The starting design was a 65-residue minibinder that lay with its first helix against its target, immunity protein 40 of a Chitinophaga polymorphic toxin system.

Target sequence: MNKVEQIFVEEALERGGLLLYTREIALKFVKECRNENIHLLGIDGFFLIDNSTQPSMADSIDFSSLFFEGDVYKKAIDFLEKRPIGMFFEIICE

Starting design: NKKQERIVNQAINWATWLLKFPGDEEAKAAVEELKEKLEEVMAQPQSPEVKELVEKAKAILKKLD

In silico complex, binder last:
Amino acid sequence: MNKVEQIFVEEALERGGLLLYTREIALKFVKECRNENIHLLGIDGFFLIDNSTQPSMADSIDFSSLFFEGDVYKKAIDFLEKRPIGMFFEIICE
Amino acid sequence: NKKQERIVNQAINWATWLLKFPGDEEAKAAVEELKEKLEEVMAQPQSPEVKELVEKAKAILKKLD
């Protein structure tokens, strides 16, 4: 668990072995990754319905398979701001 | 590695969802795509953590048969 994951672990909702964040916390998480130079690999979006976790391929982004020039953190922030209300996120980083 | 873990976890998540909602066409398509990616993961060297996740994914996928 890297230093940013440690900072935010107590704000996560744990579901099926996943640590999920609201958009607000996910934005803070990404900004802290930028401050700490933690490499982002991707973000996966989920809807939580009672005891079920619904994944969304349309609300996921992959930074690991692309030649990203420029600011991956800005891309991640923009992605999160455009997601539907009520979505939760898993952040994949090194 | 973290890329492999993500792929296998995506397969687990979508297959688990499809078990609960077998008529979900998006989930059917996602599971089929992720089965192909899962085969690619299985063809590569895997950490013990990834191997454990792969076994979990395979067990859930078998329930869909």
């Amino acid at each position: 668990m890297n230093k940013v994951e440690q900072i935010f672990v107590e704000e996560a909702l744990e579901r099926g072995g996943l640590l999920l964040y609201t958009r607000e916390i996910a934005l803070k998480f990404v900004k802290e990754c930028r401050n700490e130079n933690i490499h982002l690999l991707g973000i996966d979006g989920f809807f939580l319905i009672d005891n079920s976790t619904q994944p969304s391929m349309a609300d996921s982004i992959d930074f690991s398979s692309l030649f990203f020039e420029g600011d991956v953190y800005k891309k991640a922030i923009d992605f999160l701001e455009k997601r539907p209300i009520g979505m939760f996120f898993e952040i994949i980083c090194e | 590695n973290k890329k492999q873990e993500r792929i296998v976890n995506q397969a687990i998540n979508w297959a688990t969802w499809l078990l609960k909602f077998p008529g979900d066409e998006e989930a059917k398509a996602a599971v089929e795509e992720l089965k192909e990616k899962l085969e690619e993961v299985m063809a590569q060297p895997q950490s013990p953590e990834v191997k454990e996740l792969v076994e979990k994914a395979k067990a859930i996928l078998k329930k869909l048969d």

All structures and binding changes described here were computed, and none was observed in an experiment.

Near the beginning of the helix, the binder's Lys2 formed a salt bridge with the target's Glu5, Arg6 bridged to Asp44 and Asp62, and Gln10 hydrogen-bonded to Asp44. Farther along, the binder's Asn13 rested on the target's Phe46, Trp14 on Pro55, Ser56 and Met57, and Trp17 on the strand from Ser52 to Pro55, while Lys20 hydrogen-bonded to Ser52.

The first design carried W17K, replacing the tryptophan that lay along the target's Ser52, Thr53, Gln54 and Pro55. The swap was predicted to leave a weaker binder, so the starting design remained the running best. No reliable pose emerged for the variant. A slender, charged lysine probably could not cover the strand as a flat indole did.

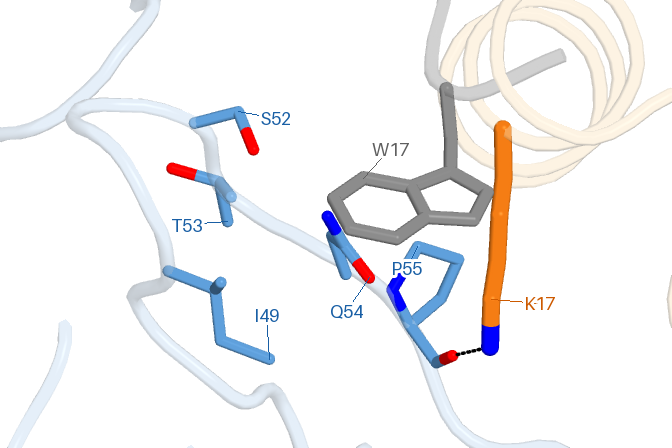
W17K beside the target's Ile49 and Ser52 to Pro55, with the old side chain in gray, the new one in orange and target residues in blue. Dashes in these pictures mark polar contacts in a single prediction; a bond that most other predictions lack is treated as absent in the text.

W14H changed the tryptophan resting on the target's Pro55, Ser56 and Met57. This design was predicted to bind far more tightly and became the running best. His14 kept Pro55 and Met57 but no longer leaned on Ser56. Its smaller, more polar ring may have fitted better where the target's strand gave way to a loop.

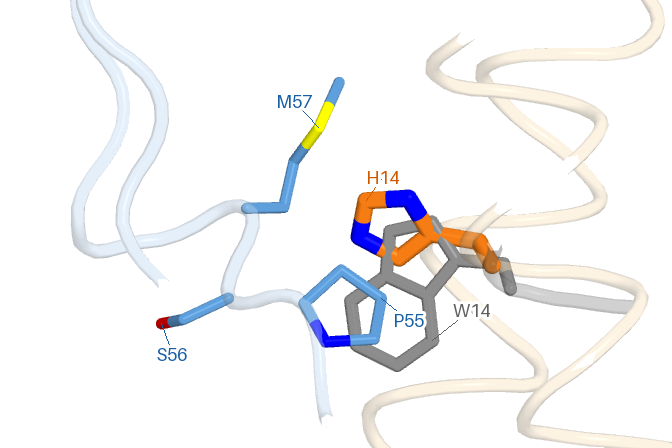
W14H with the target's Pro55, Ser56 and Met57.

K3A shortened a lysine that lay against the target's Ser64. Placed in the running best, it shifted computed binding favorably, and it was carried forward with His14. Ala3 only grazed the target's Leu41 and Ser64, but the binder's Arg6 now packed against Asp62, and Glu33, on its second helix, reached the target's Met57. Removing a long, flexible side chain may have let the binder settle more closely.

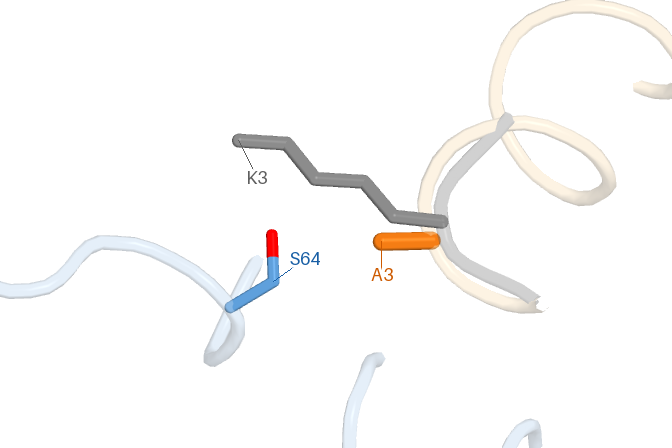
K3A beside the target's Ser64.

R6Q replaced the arginine that paired with the target's Asp44 and Asp62, lay against Gly42 and Ile92, and hydrogen-bonded to the backbone of Ile61. The mutant was expected to bind far less avidly than the running best. It could not be placed on the target with confidence. Glutamine, shorter and neutral, presumably left the two carboxylates without a countercharge.

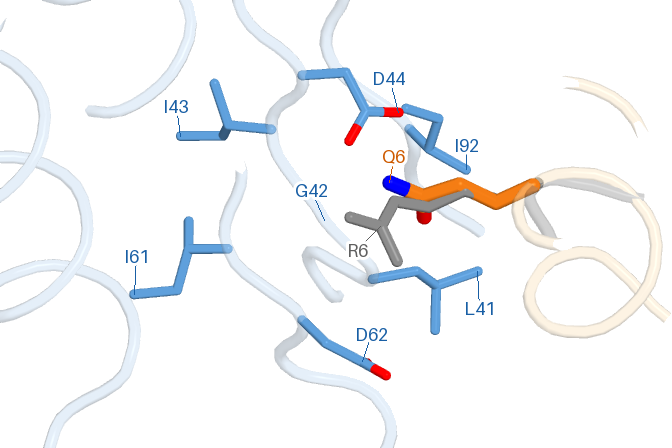
R6Q laid onto the earlier design's pose, among target residues including Gly42, Asp44, Ile61, Asp62 and Ile92.

N13F put an aromatic ring in place of the asparagine that, in the running best, touched the target's Phe46 and Pro55. The variant was predicted to bind less avidly. Phe13 kept both partners and reached the target's Leu18, while the binder's Arg6 traded its packing on Gly42 for Asp44. The added bulk may have nudged the helix, offsetting any benefit from more nonpolar contact.

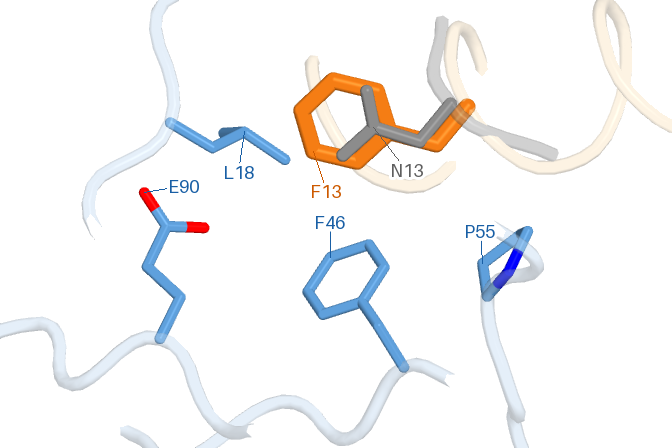
N13F with the target's Leu18, Phe46, Pro55 and Glu90.

On the binder's second helix, A30I enlarged an alanine that sat against the target's Met57. By prediction, this left a much weaker binder. Ile30 still touched Met57, but the binder's Glu33 lost that contact, and Gln10 shifted its packing from the target's Asp44 to Met57. A branched side chain probably crowded the methionine and disturbed the fit around it.

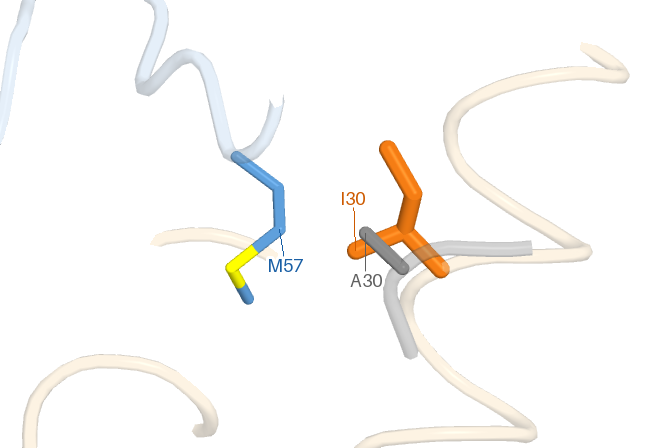
A30I beside the target's Met57.

H14Y exchanged the histidine that, in the running best, lay on the target's Pro55 and Met57 and hydrogen-bonded to the Met57 backbone. Modelled binding became far looser. Tyr14 preserved those contacts and added packing and a backbone hydrogen bond at the target's Ser56, and the binder's Lys2 picked up Leu41. However, the binder's Asn13 parted from Pro55 and its Glu33 from Met57, suggesting that the larger ring held its neighbours away from the target.

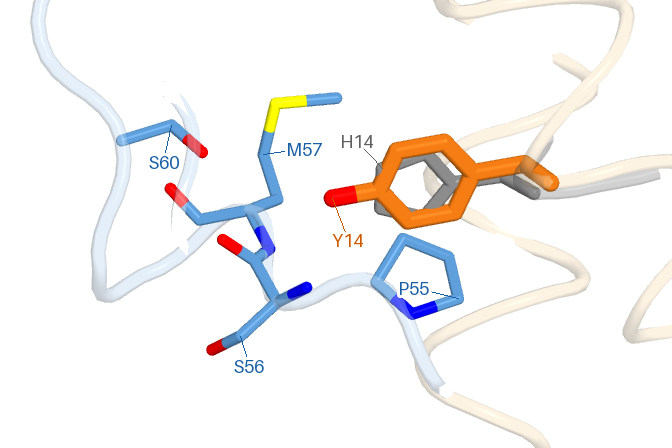
H14Y with the target's Pro55, Ser56, Met57 and Ser60.

Q10R introduced a positive charge where glutamine had touched and hydrogen-bonded to the target's Asp44. The swap left predicted binding about where it was and was not kept. Arg10 formed a salt bridge with Asp44, lay against Met57 and hydrogen-bonded to Ser60. The binder's Arg6 also bonded to Ser60, and His14 touched Ser56. The cost of desolvating and ordering another arginine may have cancelled these gains.

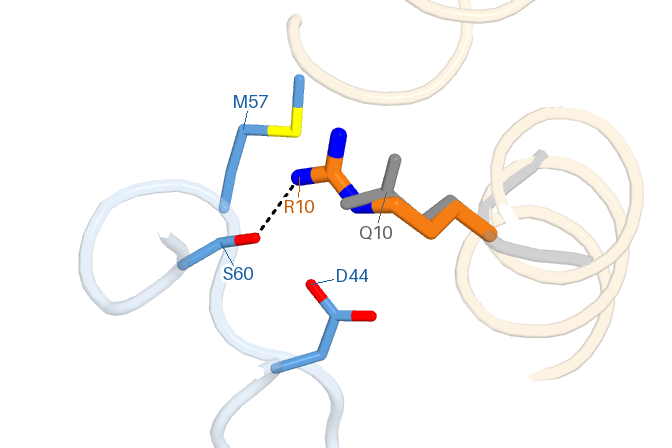
Q10R with the target's Asp44, Met57 and Ser60.

R6N set a short amide in place of the arginine spanning the target's Asp44 and Asp62. This mutant was expected to bind much less avidly than the running best. Its position on the target was uncertain, so no new contacts could be assigned. Asparagine lacked the charge, and probably the reach, to serve both aspartates.

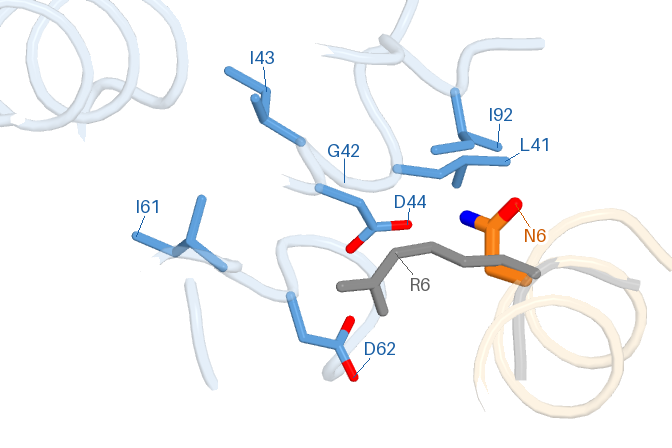
R6N laid onto the earlier design's pose, with the target's Leu41 to Asp44, Ile61, Asp62 and Ile92.

R6Y gave the same position a ring, replacing the arginine that engaged the target's aspartates and lay over Gly42 and Ile92. The variant was predicted to bind far less avidly. Tyr6 covered much the same surface and hydrogen-bonded to Asp44 and the Ile61 backbone, but the salt bridges were gone, and the binder's Asn13 lost contact with Phe46 and Pro55. Packing and neutral hydrogen bonds apparently could not stand in for arginine's charge and shape.

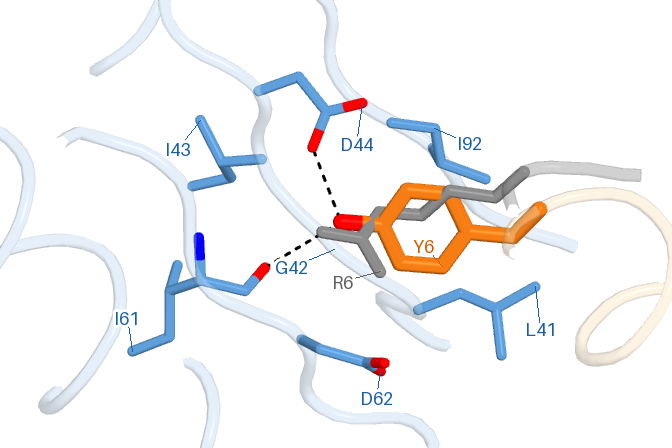
R6Y among the target's Leu41 to Asp44, Ile61, Asp62 and Ile92.

N13S trimmed the asparagine lying on the target's Phe46 and Pro55. The computed result was a weaker binder. Ser13 retained Pro55 but no longer reached Phe46. Since phenylalanine had also cost predicted binding, the position seemed to suit a side chain of intermediate size.

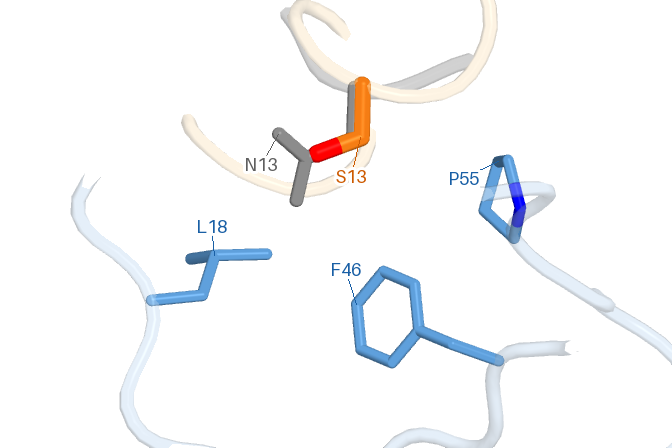
N13S with the target's Leu18, Phe46 and Pro55.

W17L substituted an aliphatic side chain for the indole covering the target's Ser52 to Pro55. The design was predicted to hold the target far more loosely, and it yielded no dependable pose. Hydrophobicity alone appeared insufficient, perhaps because leucine offered no broad, flat face to lay along a strand.

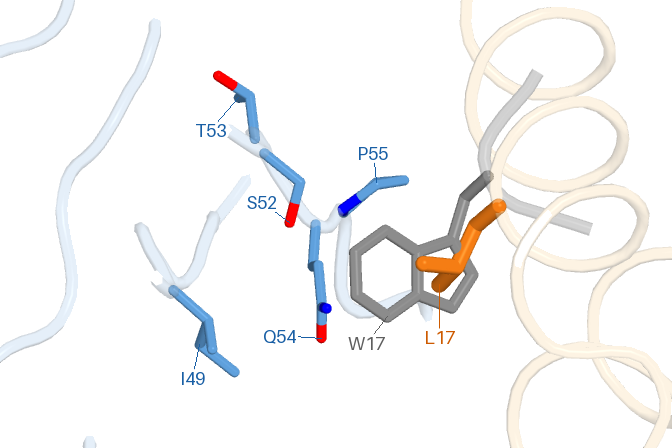
W17L beside the target's Ile49 and Ser52 to Pro55.

Q10Y put a phenol ring where glutamine had lain against the target's Asp44 and hydrogen-bonded to it. Placed in the running best, the swap shifted computed binding sharply for the worse. Tyr10 spread over the target's Asp44, Phe46, Met57 and Ser60 and bonded to the backbone of Ser56 and Met57, but it made no hydrogen bond to Asp44. Glutamine and arginine had both given that carboxylate a polar partner, and covering it without one may have cost more than the added contacts returned.

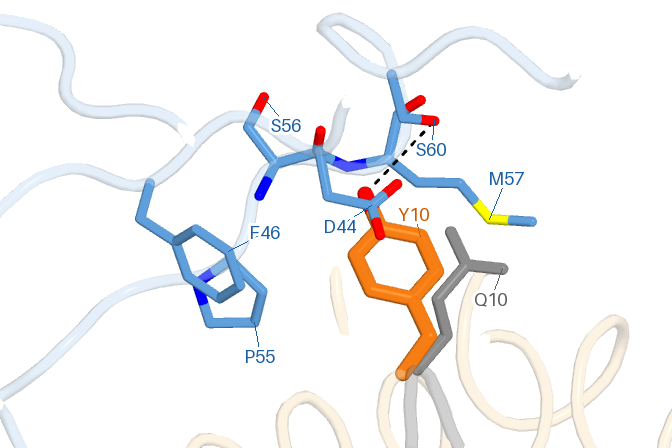
Q10Y with the target's Asp44, Phe46, Pro55 to Met57 and Ser60.

A30T set a threonine in place of the alanine facing the target's Met57. The mutant was expected to bind less avidly than the running best. Thr30 stayed on Met57, but the binder's Glu33 again lost touch with it. The penalty was milder than with the larger isoleucine, which fitted the idea that space beside the methionine was tight.

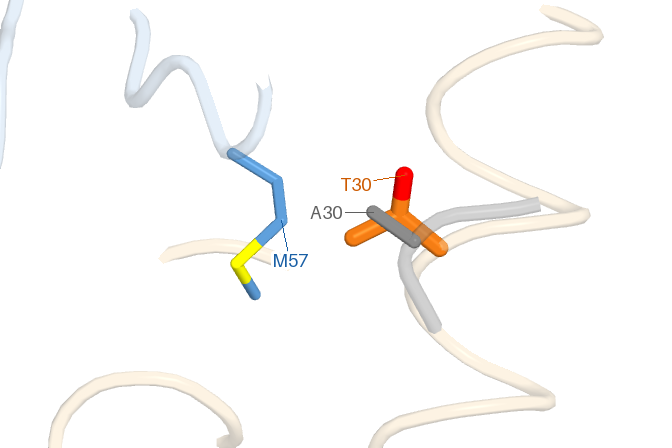
A30T beside the target's Met57.

K2R exchanged the lysine that, in the running best, paired with the target's Glu5 and hydrogen-bonded to the backbone of Cys93. The variant was predicted to bind about as well as the running best, and lysine was retained. Arg2 preserved both interactions and also leaned on the target's Leu41. Either long, positive side chain seemed able to serve at this end of the helix.

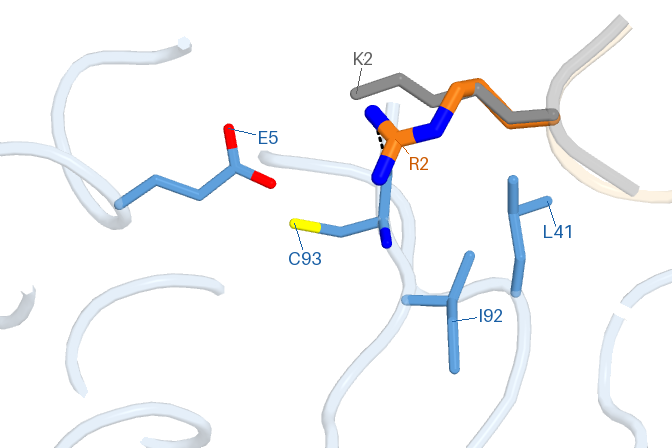
K2R with the target's Glu5, Leu41, Ile92 and Cys93.

H14W restored the original tryptophan in place of the histidine on the target's Pro55 and Met57, this time with Ala3 present in the binder. The swap was predicted to leave a far weaker binder. The variant had no trustworthy pose to inspect, but the result agreed with the H14Y design in suggesting that large rings fitted poorly here.

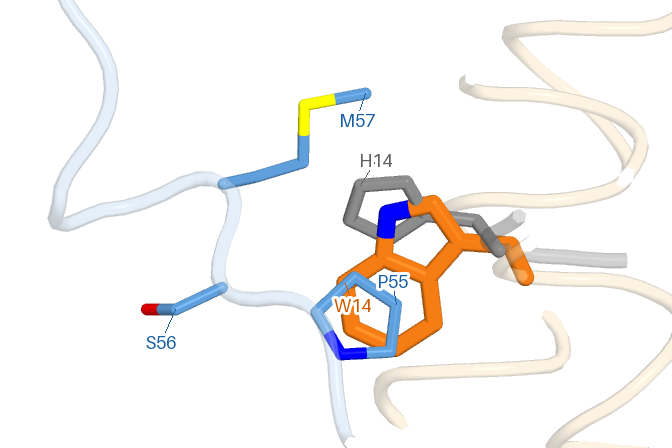
H14W with the target's Pro55, Ser56 and Met57.

H14E brought a carboxylate to the position where histidine had rested on the target's Pro55 and Met57 and bonded to the Met57 backbone. Modelled binding was much looser, and the variant's placement was too uncertain to describe. Being smaller than tyrosine or tryptophan was evidently not enough. Glutamate had no ring to pack, and its charge may have been costly to shield from water beside a proline and a methionine.

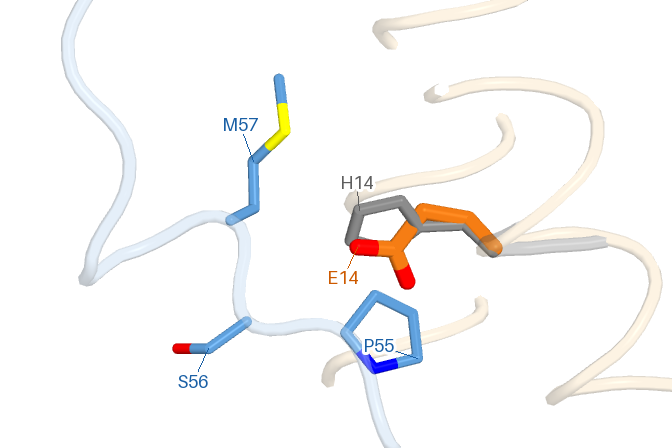
H14E laid onto the earlier design's pose, beside the target's Pro55, Ser56 and Met57.

E33I replaced the second-helix glutamate that lay against the target's Met57 with a nonpolar side chain. In the running best, it left predicted binding about where it was, and it was not adopted. Ile33 touched Met57 as glutamate had. The contact therefore seemed to owe little to charge, and a more hydrophobic surface brought no clear advantage.

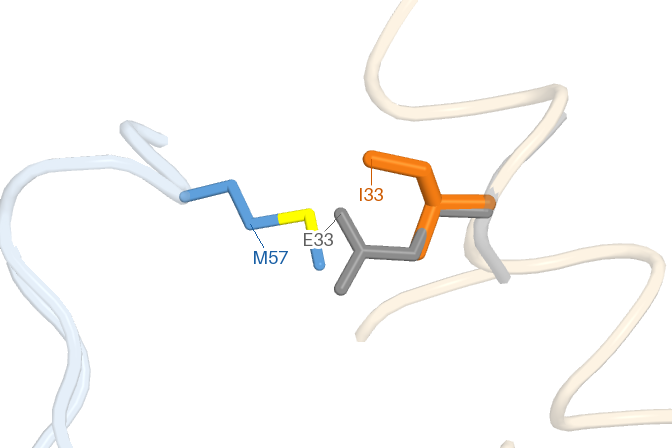
E33I beside the target's Met57.

W17T placed a small, branched side chain where tryptophan had covered the target's Ser52 to Pro55. The mutant was expected to bind far less avidly than the running best. As with lysine and leucine at this position, no convincing pose was found. Threonine was probably too short to span the strand, and its branching may also have strained the helix.

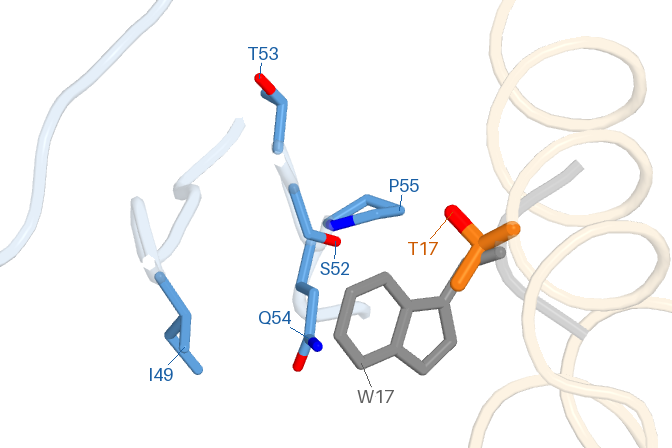
W17T beside the target's Ile49 and Ser52 to Pro55.

The best design overall carried W14H and K3A. It was predicted to bind far more tightly than the starting design, and its interface was modelled with confidence.

Final design: NKAQERIVNQAINHATWLLKFPGDEEAKAAVEELKEKLEEVMAQPQSPEVKELVEKAKAILKKLD

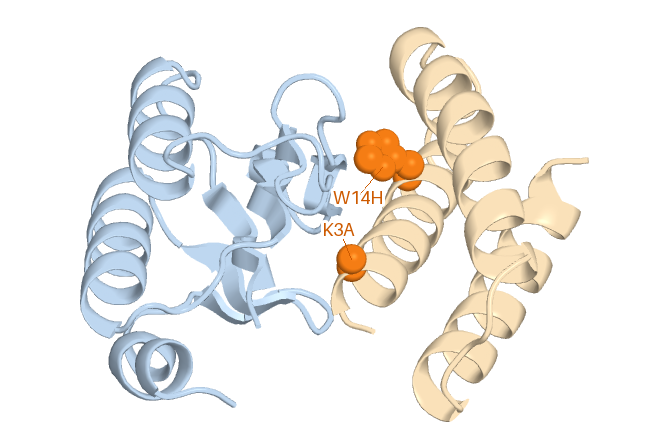
The final complex, with the target in pale blue, the binder in pale orange and the side chains changed by K3A and W14H as orange spheres.

The predictions favored a binder whose first helix met the target's acidic residues with positive or polar side chains. Arginine at binder position 6 appeared central, bridging the target's Asp44 and Asp62, and every neutral replacement tried there carried a large penalty. Position 10 did best with a hydrogen-bond donor for Asp44, whether glutamine or arginine, and position 2 accepted lysine or arginine opposite the target's Glu5. At position 3, alanine was preferred to lysine.

Farther along, the predictions seemed to turn on size and shape. They favored a medium-sized asparagine at binder position 13 against the target's Phe46 and Pro55, a compact histidine at 14 against Pro55 and Met57, and a broad tryptophan at 17 along Ser52 to Pro55. On the second helix, the binder's Ala30, Glu33 and Leu34 closed around the target's Met57, with position 30 best kept small and position 33 tolerating isoleucine. The swaps to avoid, by prediction, were those that removed Arg6 or Trp17, put a large ring at 10, 13 or 14, shortened 13 to serine, placed an acid at 14, or added a branched side chain at 30.